# Minibinder variants against an ABC transporter permease

A protein surface that mixes nonpolar and charged side chains poses a chemical problem: a binder has to cover greasy patches while compensating any polar group that it takes away from water. The target here was such a surface on an ABC transporter permease from Alphaproteobacteria, possibly a single domain of it, and the binder was a 71-residue minibinder.

Target sequence: MTRSIYKVDPEQDFAFAVEFMEKPVGHHSAGLQRLLNLFRGEPLEGKYVLVCVKPHREWRLARLTGVRGKPVELVGDIRFTDLETAERAVFRLRWKEHTGQDLAIQ

Starting binder sequence: HPKIIYYELVVHGVDGSRLAEAVLKKEDKMLSFVKKVFKDEKVVDVFATKIDDGVPFVKIYLANGLVVINQ

The two are predicted to dock like this:
């Protein structure tokens, strides 16, 4: 049984995904801000996040546990050296988690 | 025009409950606030949104000192 919360619509929200892929960091439209606020507000258990492995230089994908004191769970072996590329990767994972579909943008 | 930079903090407990909120203008004050709130064992994490001339960037501080990005 799903909770009664706002859900990503892969058709209506697609334009905001396109906007994010073009400019992951910076000023965003009101629609994209709403979508990102939905992602930011997801439950902590299992949430995809970026770990700052080296400040300003290296990031890794991880999932939060939602439990105080438990280490985050690193995902895969990719070490991102570009923040925008890392942000795009997280967005794609969250999009797929919410819609069941891969984001079809190159 | 001078840029406006500040931090909005939300302190979360178990199940995502909001235990406290703060707005701070200096990073060292924000980091001190984070350190202090984690003395309460009910605190699970702190969301710190840096507002840089209207552009938000969210980090999550965890009890073990790890900082993650929550875009």
């Amino acid at each position: 049984m799903t909770r009664s919360i706002y859900k990503v619509d892969p058709e209506q929200d697609f334009a905001f995904a396109v906007e994010f892929m073009e400019k992951p960091v910076g000023h965003h439209s009101a629609g994209l801000q709403r979508l990102l606020n939905l992602f930011r507000g997801e439950p902590l258990e299992g949430k995809y996040v970026l770990v700052c492995v080296k400040p300003h230089r290296e990031w890794r994908l991880a999932r939060l546990t939602g439990v105080r004191g438990k280490p985050v769970e690193l995902v895969g072996d990719i070490r991102f050296t570009d923040l925008e590329t890392a942000e795009r990767a997280v967005f794609r994972l969250r999009w797929k988690e919410h819609t069941g579909q891969d984001l079809a943008i190159q | 025009h001078p840029k406006i930079i500040y931090y909005e903090l939300v302190v979360h407990g178990v199940d995502g409950s909001r235990l406290a909120e703060a707005v701070l203008k200096k990073e060292d004050k924000m980091l001190s606030f984070v350190k202090k709130v984690f003395k309460d064992e009910k605190v699970v994490d702190v969301f710190a949104t840096k507002i840089d001339d209207g552009v938000p960037f969210v980090k999550i501080y965890l009890a073990n000192g790890l900082v993650v990005i929550n875009q």

Every structure and every effect on binding described here came from computation, not from experiment.

## Trial 1: positions 40 and 63

Two binder loop residues were replaced, D to Q at position 40 and A to Y at position 63. The starting design, the running best at the outset, could not be placed reliably on the target, so neither old residue had known partners. The pair was predicted to weaken binding. The variant's placement was also uncertain, leaving no contacts to explain the result.

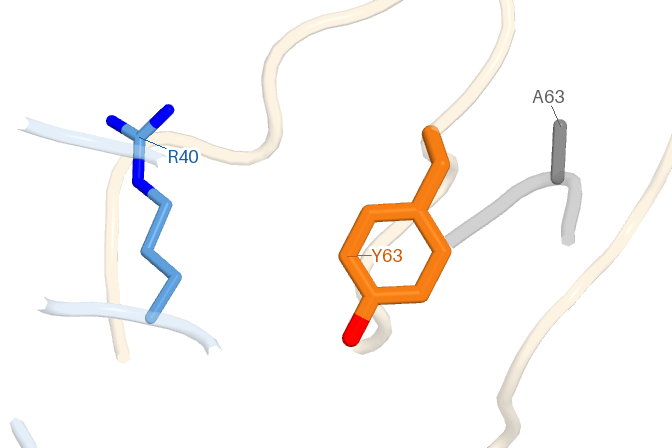
A to Y at binder position 63 near target R40, with the old binder laid onto the new pose (old side chain gray, new one orange, target residues blue). Dashes in these pictures mark polar contacts in a single prediction; only those that persist from model to model count as bonds in the text.

## Trial 2: position 70

The replacement was N to H at position 70, a binder loop residue with no assignable contacts. Judged against the running best, it diminished predicted binding. Histidine put a bulkier ring in place of a small amide, but no dependable pose showed whether that mattered.

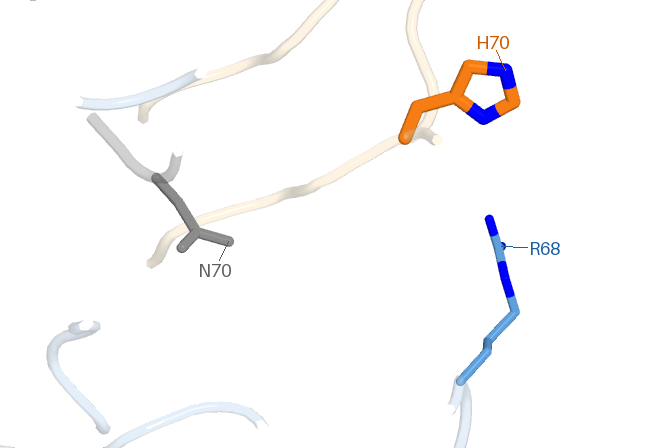
N to H at binder position 70 near target R68, with the old binder overlaid on the new pose.

## Trial 3: position 38

In the binder's first helix, F to W at position 38 enlarged an aromatic residue whose partners were unknown. The short version: likely worse binding, as modelled. The complex stayed ill defined and offered no structural reason.

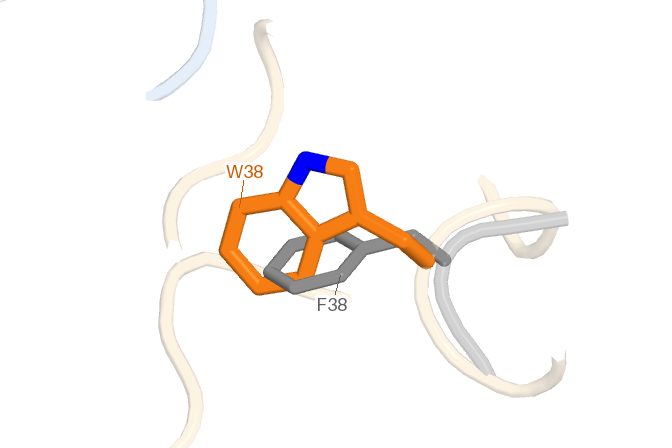
F to W at binder position 38, with the binders overlaid and no target residue near enough to draw.

## Trial 4: position 69

I to D at position 69 put a charge on the binder's fifth strand, where the isoleucine had no established contacts. The computed interface was plausibly as stable as before, and the replacement was not kept. Binder D69 formed a backbone-to-backbone hydrogen bond with target L50, a kind of contact that needs no particular side chain.

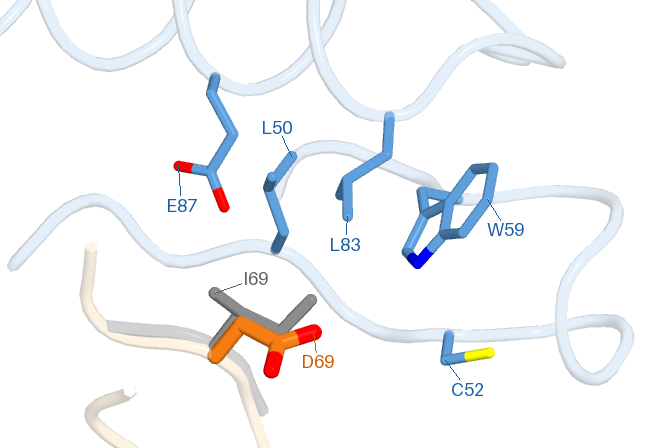
I to D at binder position 69, with target L50, C52, W59, L83 and E87.

## Trial 5: positions 40 and 54

D to G at position 40 came with G to L at position 54, both in binder loops without known target neighbors. It seemed from the prediction that this variant bound less strongly than the running best. Adding or removing glycine alters loop flexibility, but without a trustworthy pose the cause remained open.

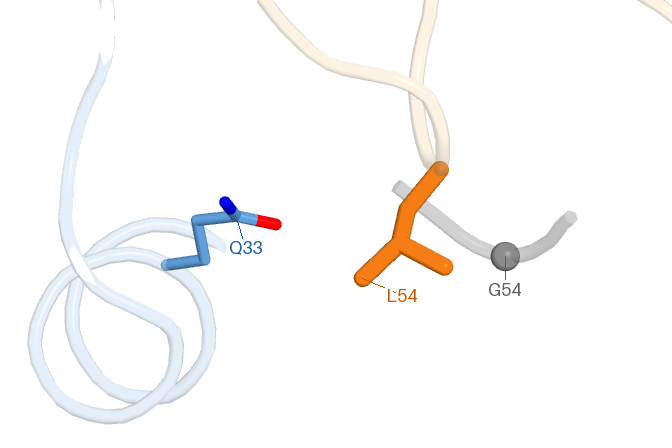
G to L at binder position 54 near target Q33, with the old binder overlaid on the new pose.

## Trial 6: positions 41 and 62

The binder received E to D at position 41, in a loop, and L to I at position 62, on the fourth strand. Neither old residue had defined contacts. In the calculation, these conservative replacements weakened binding. No reliable arrangement emerged to account for the loss.

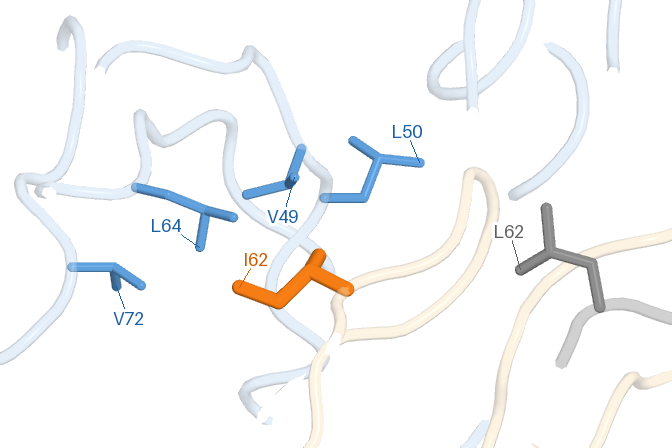
L to I at binder position 62, with the binders overlaid, beside target V49, L50, L64 and V72.

## Trial 7: positions 47 and 60

F to V at position 47 and I to L at position 60 altered the binder's third and fourth strands, whose contacts were undetermined. Against the running best, the pair conferred poorer predicted binding. Both positions stayed nonpolar, and the unsettled pose could not show which change of shape mattered.

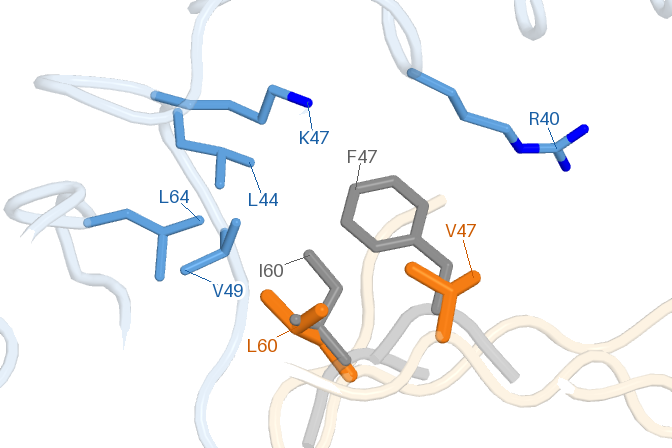
I to L at binder position 60 and F to V at position 47, with target R40, L44, K47, V49 and L64.

## Trial 8: position 40

D to A at position 40 removed a binder loop carboxylate that had no identified partner. In short, the prediction was likely worse binding. The variant again lacked a credible pose. Aspartate may help shape this loop, which would also fit the glutamine and glycine variants, although those carried second replacements.

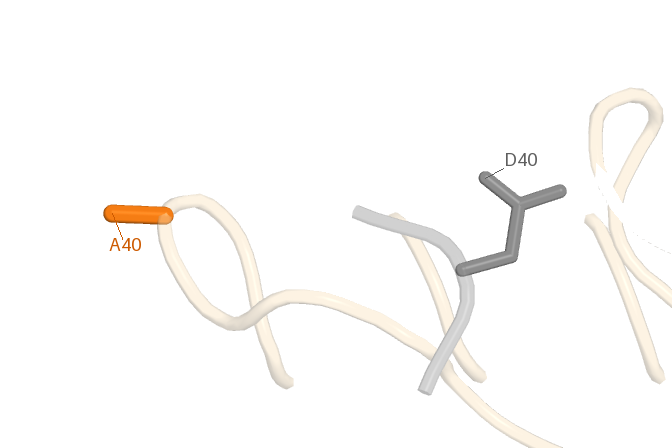
D to A at binder position 40, with the binders overlaid and no target residue within drawing range.

## Trial 9: positions 67 and 70

V to T at position 67, on the binder's fifth strand, accompanied N to E at position 70. What the old residues touched was unknown. The modelled interface was plausibly less stable afterward. Its geometry was too uncertain to implicate either the new hydroxyl or the new charge.

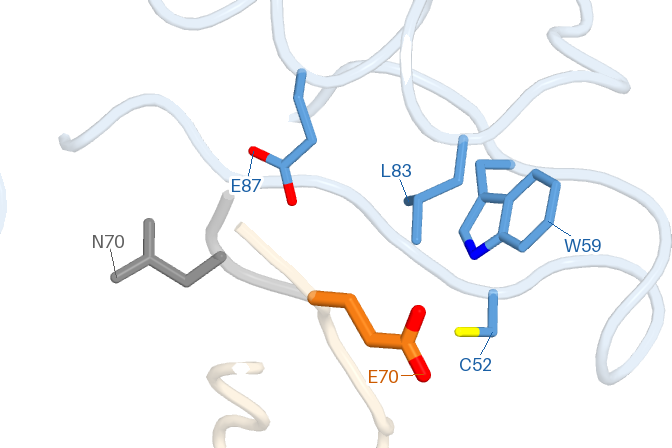
N to E at binder position 70, with the binders overlaid, beside target C52, W59, L83 and E87.

## Trial 10: position 41

E to L at position 41 made a binder loop residue with no known partner nonpolar. The variant appeared, by computation, to bind less strongly than the running best. It could not be positioned with confidence, so the loss went unexplained.

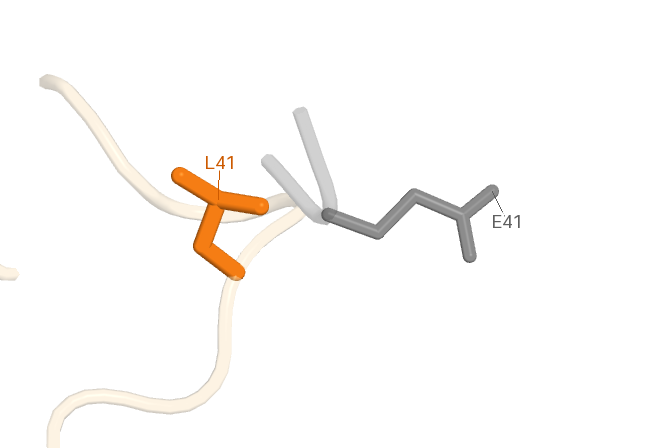
E to L at binder position 41, with the binders overlaid and no target residue close enough to show.

## Trial 11: positions 47 and 66

F to M at position 47 and L to E at position 66 changed the binder's third and fifth strands, where neither old residue had assignable contacts. The pair was predicted to strengthen binding greatly, and this variant became the running best.

The binder now had a defined pose. Its E66 lay against target V72 and hydrogen-bonded to that residue's backbone, while its M47 only grazed target R40. Glutamate can accept a hydrogen bond that a leucine side chain cannot, which may have anchored the strand, but neither replacement was tested alone.

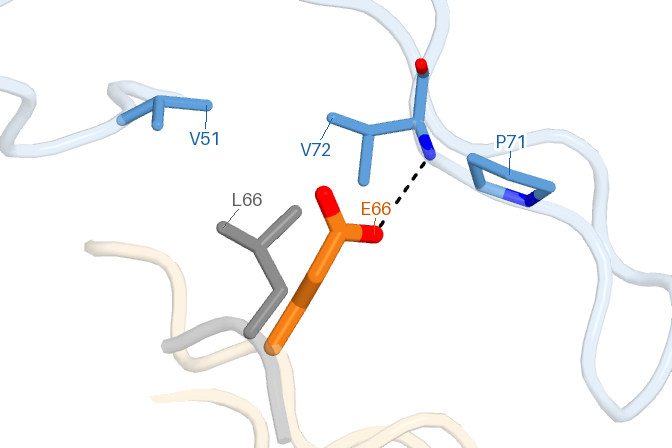
L to E at binder position 66, with target V51, P71 and V72.

## Trial 12: position 70

N to L at position 70 removed a binder amide that hydrogen-bonded to target R94 and to the backbone of target R40. Judged against the running best, it sharply diminished predicted binding. The defined pose was lost. Leucine is close to asparagine in size but has no polar side-chain atoms, so those bonds probably helped to hold the binder in place.

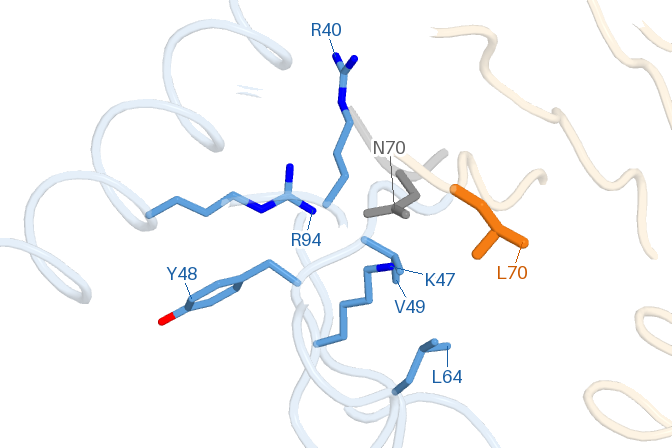
N to L at binder position 70, with target R40, K47, Y48, V49, L64 and R94.

## Trial 13: position 69

I to L at position 69 changed a binder residue that rested on target L50 and shared a backbone hydrogen bond with it. The short version: likely no change in predicted binding, so isoleucine stayed. Leucine preserved both contacts, and binder E66 gained packing against target P71. Together with the aspartate variant, this suggested that the backbone mattered more here than the side chain.

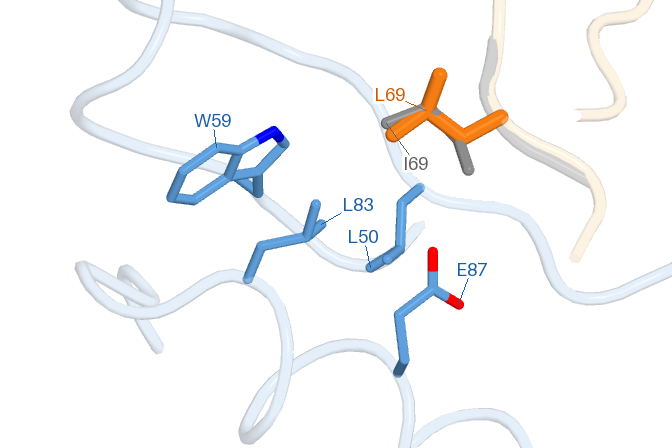
I to L at binder position 69, with target L50, W59, L83 and E87.

## Trial 14: positions 41 and 55

E to K at position 41 was paired with V to L at position 55. Binder E41 had brushed target R68, and binder V55, on the fourth strand, had sat against the target loop at G26 and H27. The computed interface was plausibly less stable afterward.

Both new residues kept those contacts, while binder E66 reached target P71 and binder F57 left target V25. Lysine near arginine may have been repelled, or leucine may have crowded the loop, but the effects were not separated.

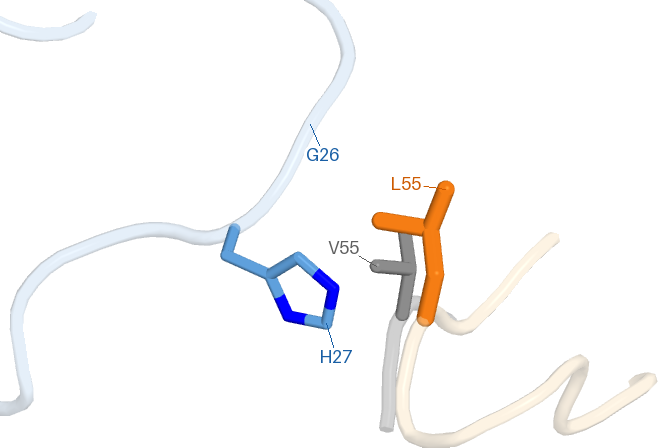
V to L at binder position 55, with target G26 and H27.

## Trial 15: positions 55 and 68

V to N at position 55 came with V to F at position 68. The first binder valine had touched target G26 and H27, and the second, on the fifth strand, target V49. It seemed from the model that this variant bound far less strongly than the running best.

Binder N55 added hydrogen bonds to target H27, binder F68 spread over target V49, V51, L64 and V72, and binder I60 met target L64. However, binder E66 lost its bond to the target V72 backbone, and binder F57 and N64 parted from target V25 and G69, respectively. The large ring may have wedged the strand away despite the added contacts, though asparagine could share the blame.

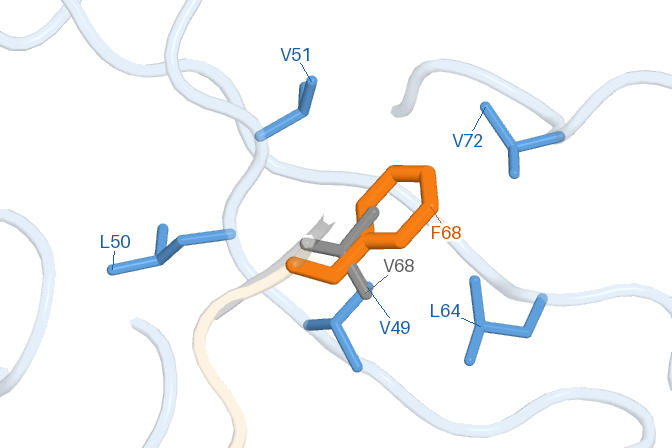
V to F at binder position 68, with target V49, L50, V51, L64 and V72.

## Trial 16: position 71

Q to N at position 71 shortened the binder's terminal residue. The glutamine had leaned on target F20 and E87, hydrogen-bonded to the target P24 backbone, and bonded through its own backbone to target R94. The replacement was predicted to strengthen binding and joined the running best.

Asparagine gave up target F20 and P24, kept the other contacts and gained a hydrogen bond to target E87. Elsewhere, binder E66 met target P71 and binder F57 lost target V25. The shorter amide probably lined up better with the E87 carboxylate.

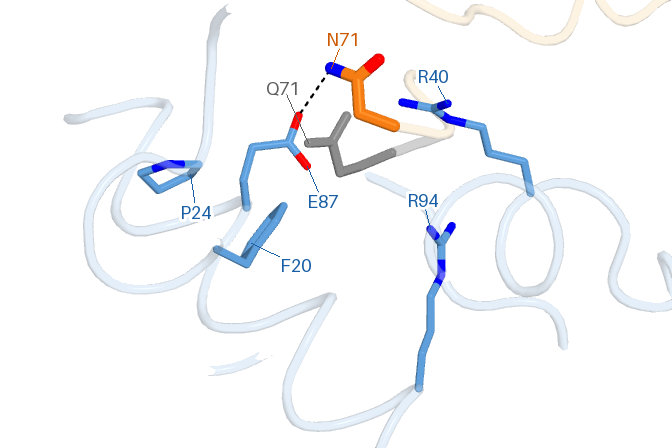
Q to N at binder position 71, with target F20, P24, R40, E87 and R94.

## Trial 17: position 44

V to L at position 44 lengthened a residue on the binder's third strand that touched target L44. Relative to the running best, it conferred essentially no change in expected binding and was not kept. The leucine also reached target G66, V67 and R68, but extra contact with that loop apparently added little.

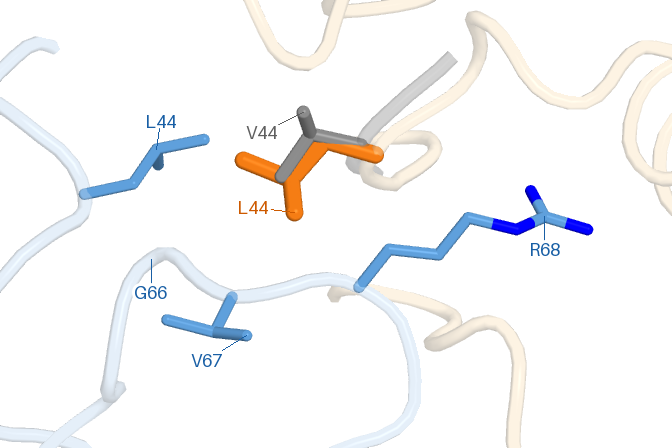
V to L at binder position 44, with target L44, G66, V67 and R68.

## Trial 18: position 45

D to A at position 45 trimmed a residue on the binder's third strand that lay against target L44. In short, the model indicated likely better binding, and the variant became the running best. Alanine kept that contact, and binder I60 gained packing against target K47. A methyl group probably suited the neighboring leucine better than a carboxylate, which is costly to shield from water.

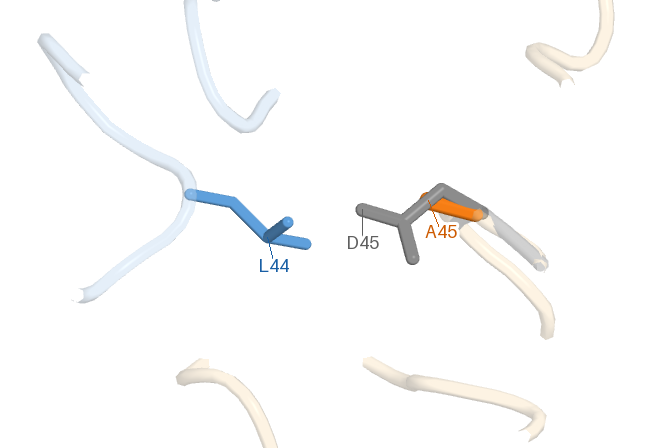
D to A at binder position 45, with target L44.

## The best design and what the target favored

The best design overall carried F to M at position 47, L to E at position 66, Q to N at position 71 and D to A at position 45. It had a confidently modelled interface and far better predicted binding than the start.

Final binder sequence: HPKIIYYELVVHGVDGSRLAEAVLKKEDKMLSFVKKVFKDEKVVAVMATKIDDGVPFVKIYLANGEVVINN

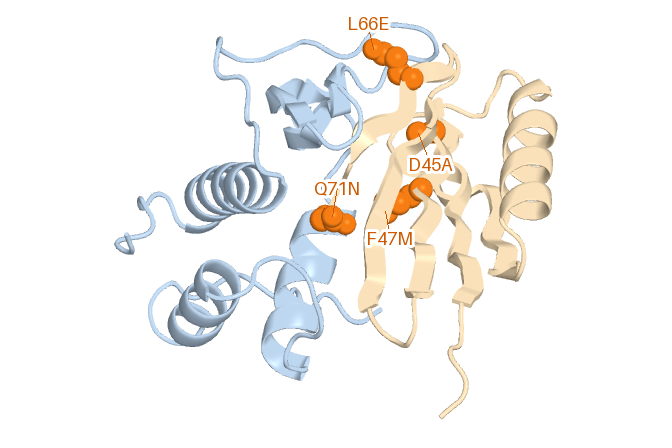
The whole final complex, with the target pale blue, the binder pale orange and side chains that differ from the start as orange spheres.

The predictions favored an interface built on the binder's fifth strand and tail, with polar groups at specific points. Glutamate at 66 bonded to the target V72 backbone, although it arrived together with methionine at 47. Asparagine at 70 bridged target R94 and the R40 backbone, and asparagine at 71 engaged target E87. Position 69 paired its backbone with target L50 and tolerated the side chains tried.

Around those bonds, the predictions favored compact nonpolar binder residues: alanine at 45 against target L44, valine at 55 against target G26 and H27, and valine at 68 against target V49. Either valine or leucine served at binder position 44. The binder's backbone at 38, 40 and 43 also hydrogen-bonded to target R68 in the final model.

The predictions argued against replacing binder N70, leaving a carboxylate at 45 or disturbing positions 38, 40 and 41. With less certainty, because the replacements came in pairs, they also disfavored larger side chains at 55 and 68. Added contact alone did not reliably improve predicted binding.